A binder for this site on a bacterial iron-sulfur protein had to cover a chemically mixed surface. Cysteine-containing loops and neighboring helices presented nonpolar side chains beside polar groups and exposed backbone. Burying nonpolar surface is generally favorable, whereas burying polar groups carries a cost unless their hydrogen bonds to water are replaced.

Target sequence: MPPIKENVIIYANPDHCLSCHSCELACAVAHSGGHDMIEAIAANLPLHARNKVVSVDGTAMPMQCRQCEDAPCTFACPTGACRQADGQVQIVEQHCIGCKLCVMVCPFGAITVRSETVVEQGACTNRGVAKKCDLCVDWRASTGKTAPACVEACPTKAIRMVDLDAYRIALREARAREIAKSHRHMRVQF

Starting design, a helical minibinder of 66 residues: QLRRILRRQIRYAMRSLRRRKFPQGRKHAIMFLKHEIRMAKLFLKYDKSIRYIIRHLKRQLRRARQ

All structures and effects on binding were computed, not measured, and reflect a structure prediction model's assessment of the interface. Each mutation was made in the baseline, the best design at that point, and compared with it. Target residues are labeled as such; all others belong to the binder.

## Trial 1: G25A

With G25A in helix 2, predicted binding was much stronger, and the variant became the baseline. Neither residue made steady contact with the target, but the pose shifted. A13, S16 and L17 gained packing against target L18, while Q9 lost contact with target C20 and L25, and P23 with target D15. Alanine favors helices more than glycine does, so it may have acted by steadying helix 2.

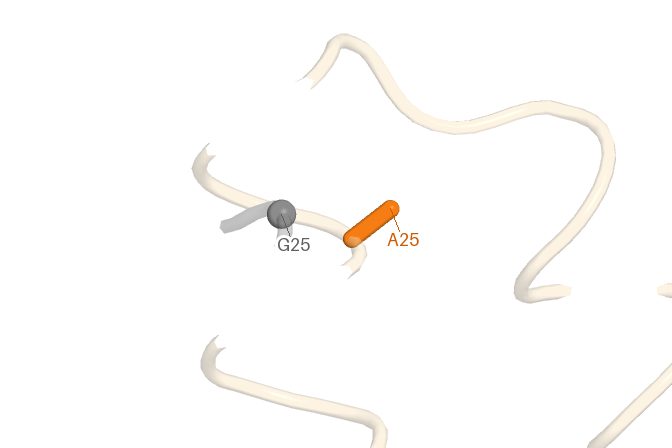
G25A is shown with no target residue near enough to draw; close-ups use gray for the old side chain, orange for the new and blue for the target. Throughout, dashed lines are the polar contacts of just the one model drawn; some don't hold up in repeat predictions, and the text doesn't count them.

## Trial 2: F32L

F32L in helix 2 made the modelled interaction much weaker and was discarded. Phenylalanine had rested against target L18 and P155, whereas leucine met target L18 and C20. A13 and L17 also lost target L18, despite gains elsewhere on helix 1. The smaller side chain probably could not fill the space as the ring had.

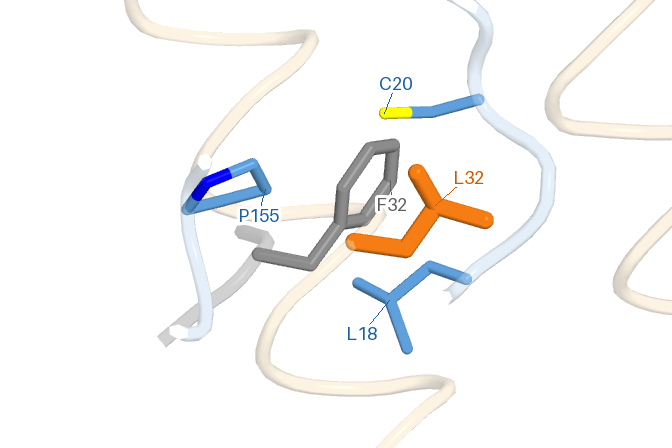
F32L is shown with target L18, C20 and P155.

## Trial 3: I5Y

I5Y in helix 1 was computed to be highly unfavorable and was not kept. Isoleucine had contacted target L25, and the variant could not be placed reliably. The bulkier tyrosine may not have fitted this nonpolar contact.

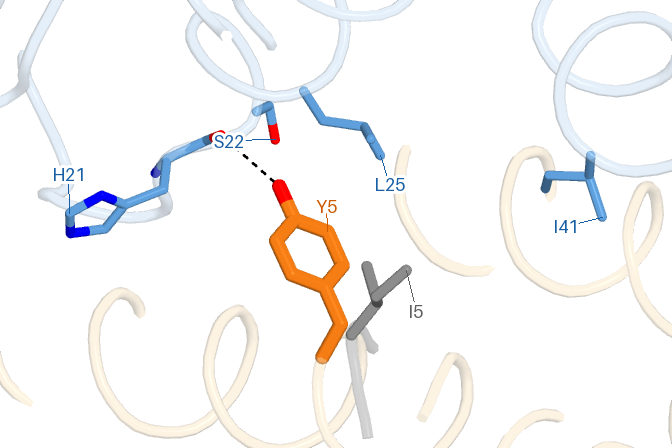
I5Y is shown with target H21, S22, L25 and I41.

## Trial 4: L2Y

L2Y, near the start of helix 1, left predicted binding about the same, so the baseline stood. Both side chains lay against target I41, suggesting room for a larger residue but no benefit from it.

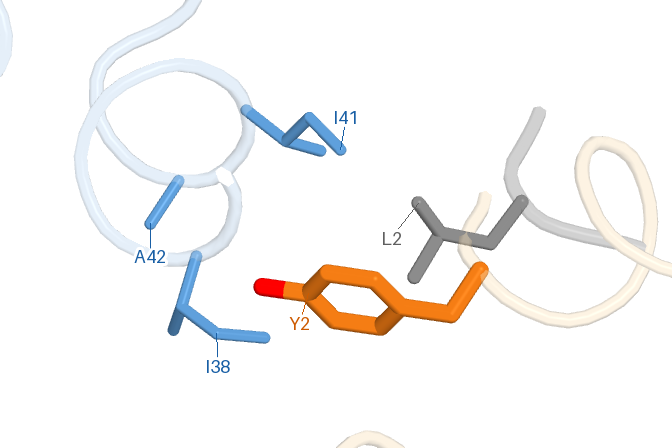
L2Y appears beside target I38, I41 and A42.

## Trial 5: R20K

Predicted binding was weaker with R20K, in the loop after helix 1, and arginine was retained. Lysine preserved the packing against target L18 and the hydrogen bond to the backbone of target D15, but lost that to target C17. Charge alone seemed insufficient: arginine's broad guanidinium group can bridge backbone carbonyls more readily than lysine's amine.

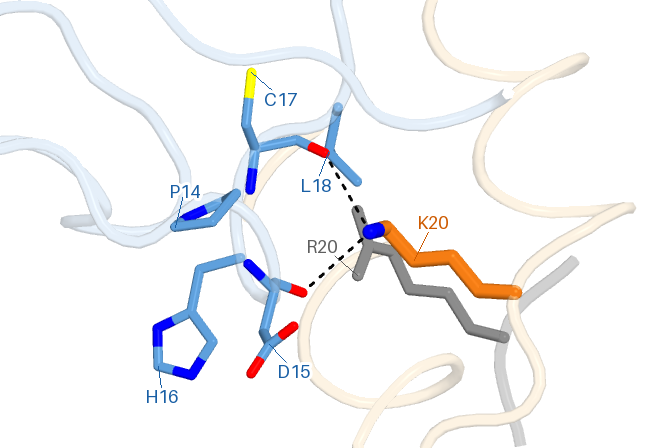
R20K is shown with target residues P14 through L18.

## Trial 6: F43I

The helix 2 variant F43I was expected to be a weaker binder and was set aside. Phenylalanine had covered target M37 and I38, but isoleucine reached only the methionine. L2 and M39 gained contact with target M37, apparently without making up for the ring's reach.

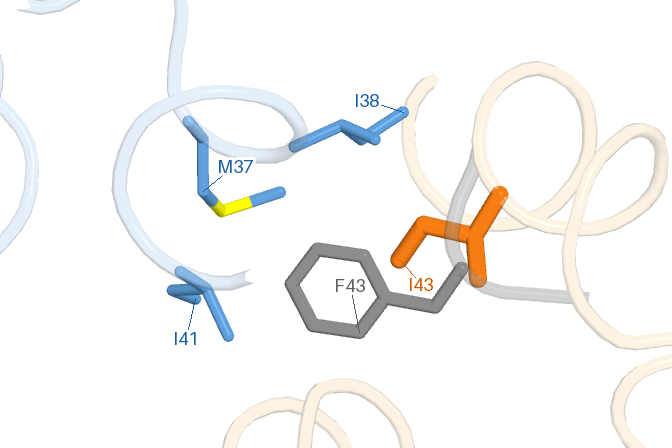
F43I appears with target M37, I38 and I41.

## Trial 7: I5D

I5D made predicted binding much weaker and was dropped. No dependable pose emerged. Aspartate would plausibly be costly to bury against target L25; together with I5Y, this suggested a need for a moderately sized nonpolar residue.

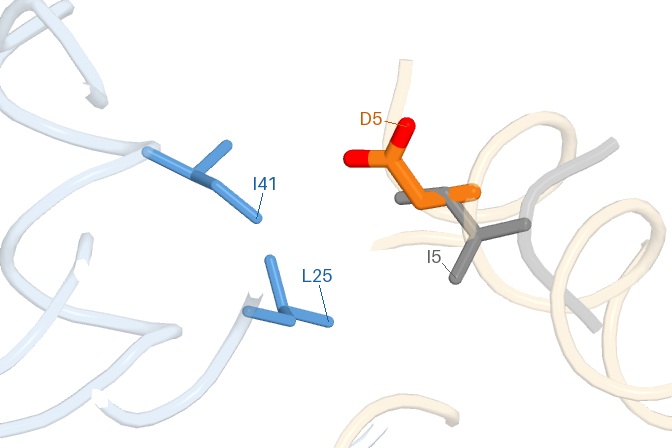
I5D is shown with target L25 and I41.

## Trial 8: H28L

The modelled interaction got stronger with H28L in helix 2, which joined G25A in the baseline. Leucine kept histidine's contacts with target H16 and T156 and added target L18. Extending the nonpolar cover over that target leucine was a likely source of the gain.

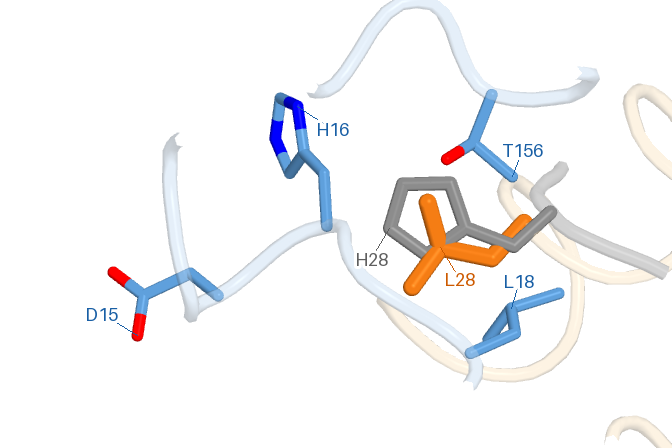
H28L is shown with target D15, H16, L18 and T156.

## Trial 9: Q24M

The loop mutation Q24M was computed to be roughly neutral and was not adopted. Glutamine had hydrogen-bonded to the backbone of target D15, whereas methionine only grazed target H16. That bond therefore appeared dispensable.

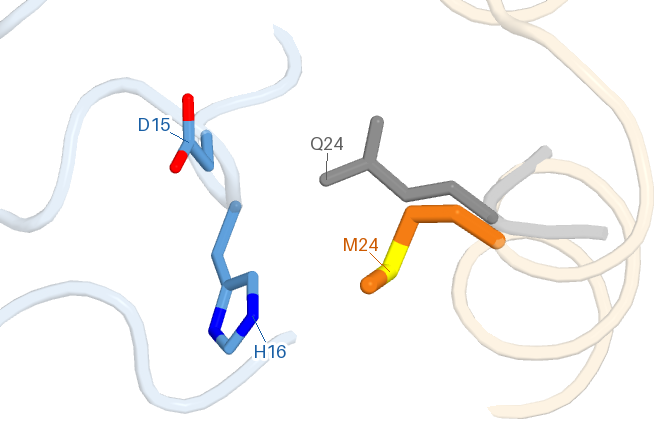
Q24M appears beside target D15 and H16.

## Trial 10: L2V

L2V weakened predicted binding, so leucine stayed. Valine held target I41 but lost target I38, and I5 separated from target L25. Since tyrosine had been tolerated without a listed contact to target I38, valine's small size may have mattered more than that particular loss.

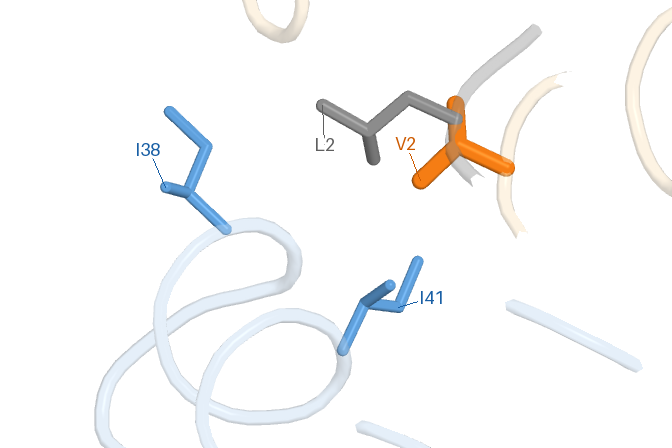
L2V is shown with target I38 and I41.

## Trial 11: A13K

A13K in helix 1 was computed to be strongly unfavorable and was discarded. Alanine had sat against target L18, and the variant's position on the target was uncertain. A long, charged side chain was probably hard to accommodate there.

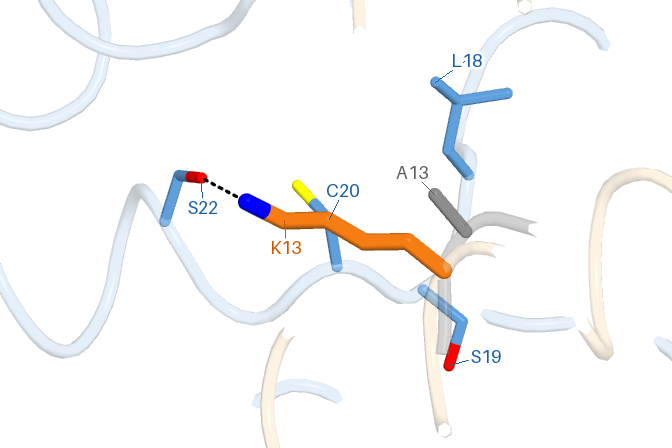
A13K is shown with target L18, S19, C20 and S22.

## Trial 12: F32I

With F32I, the modelled interaction got much weaker, leaving the baseline unchanged. Phenylalanine had spanned target L18, C20 and P155, while the variant yielded no trustworthy arrangement. As with leucine, hydrophobicity alone seemed a poor substitute for the flat ring.

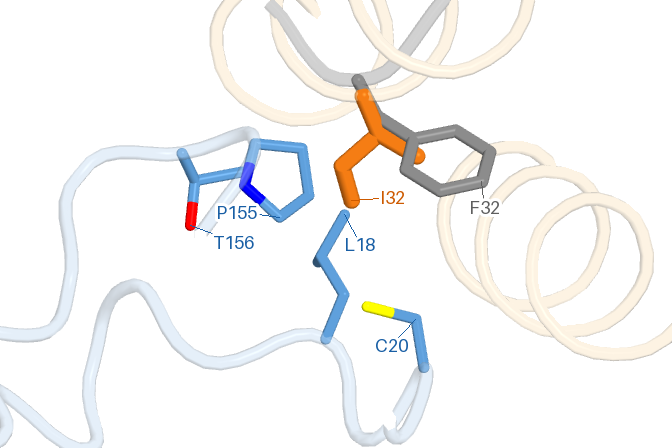
F32I is laid onto the earlier design's pose beside target L18, C20, P155 and T156.

## Trial 13: R51K

Predicted binding was essentially unchanged by R51K in helix 3, which was not carried forward. Neither side chain engaged the target steadily, consistent with a charge-preserving exchange outside the interface.

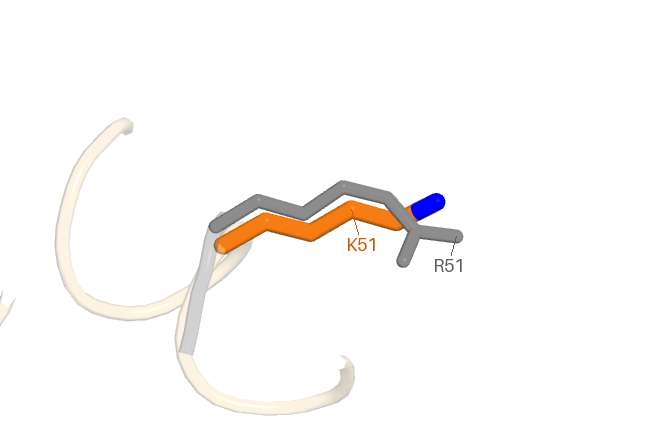
R51K is shown with no target residue close enough to draw.

## Trial 14: F32Q

The F32Q variant was expected to be a much weaker binder and was rejected. Its binding mode could not be assigned with confidence. A flexible polar amide presumably could not reproduce the ring's packing across target L18, C20 and P155.

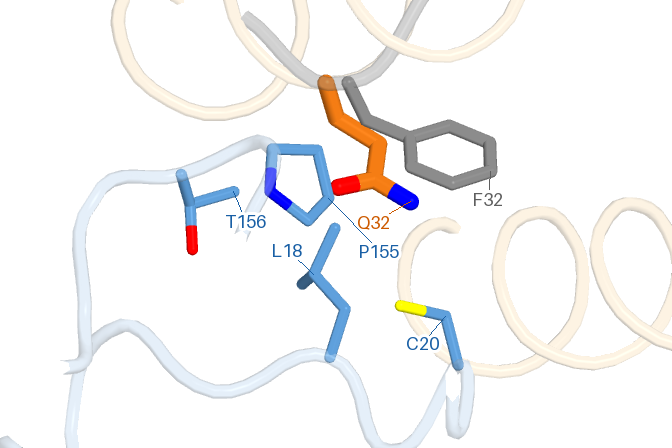
F32Q is overlaid on the earlier design's pose with target L18, C20, P155 and T156.

## Trial 15: A13V

A13V left the modelled interaction about as strong as before, and alanine remained. Valine touched target C20 as well as target L18. S16 and R20 gained hydrogen bonds to the target backbone at L18 and G58, respectively, while R20 and Q24 lost theirs to target D15. These changes may have offset each other.

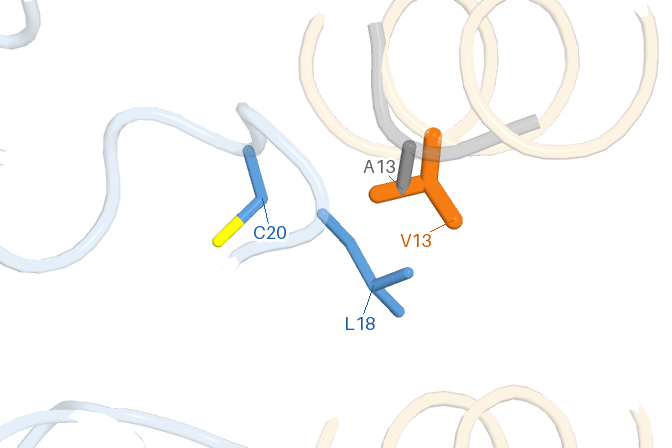
A13V appears with target L18 and C20.

## Trial 16: L28S

L28S was computed to be unfavorable, so the baseline kept leucine. Serine lost target H16 and only brushed target L18 and T156, and the Q24 hydrogen bond to target D15 disappeared. With H28L, this pointed to a preference for nonpolar bulk here.

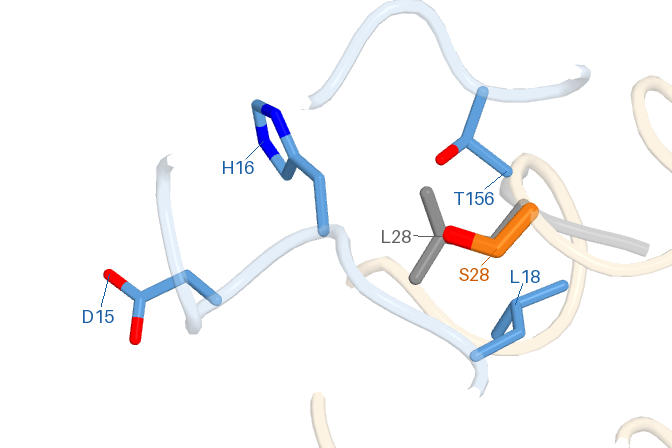
L28S is shown with target D15, H16, L18 and T156.

## Trial 17: I10F

I10F in helix 1 strengthened predicted binding and entered the baseline. Neither residue contacted the target consistently. Elsewhere, hydrogen bonds to the target backbone formed from S16 to target L18 and from R20 to target P14 and G58. R20 and Q24 lost their bonds to target D15, and R20 its packing against target L18. A similar rearrangement had brought no gain with A13V, so the contacts did not readily explain the result.

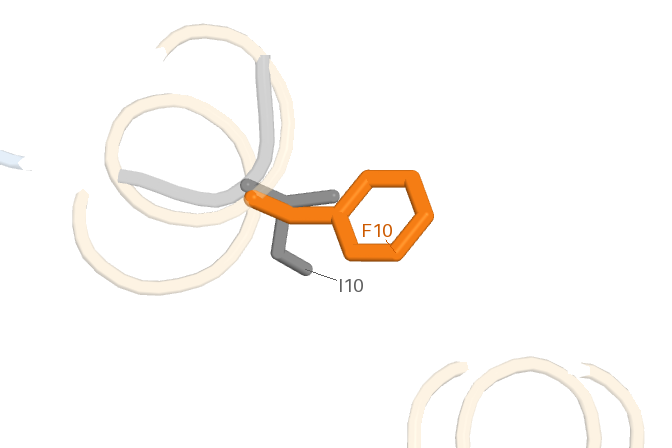
I10F is shown with no target residue near enough to include.

## The final design

The best design carried G25A, H28L and I10F. Its predicted binding was much stronger than that of the starting design, and its interface was modelled with confidence.

Final sequence: QLRRILRRQFRYAMRSLRRRKFPQARKLAIMFLKHEIRMAKLFLKYDKSIRYIIRHLKRQLRRARQ

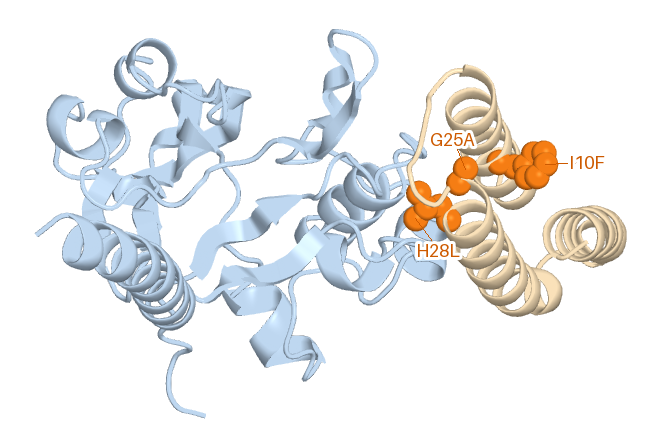
The final complex is shown with the target in pale blue, the binder in pale orange and the side chains changed from the start as orange spheres.

## What the predictions favored

The predictions favored nonpolar cover around target L18, supplied by A13, L17, F22, L28 and F32. Position 32 preferred phenylalanine to every replacement tried, position 28 preferred leucine to histidine or serine, and position 13 accepted alanine or valine. Against target L25, M37, I38 and I41, the preferred residues were isoleucine at 5, phenylalanine at 43, and leucine or tyrosine at 2.

Polar contacts bordered this packing. Arginine was favored over lysine at 20 for bonding to the target backbone, and Q9, S16 and H35 supplied further hydrogen bonds, although they were never varied. Away from direct contact, alanine at 25 and phenylalanine at 10 were favored, possibly through the binder's own structure. The changes to avoid, by these predictions, were aspartate or tyrosine at 5, a long charged residue at 13, smaller side chains at 2 or 28, and loss of the ring at 32 or 43.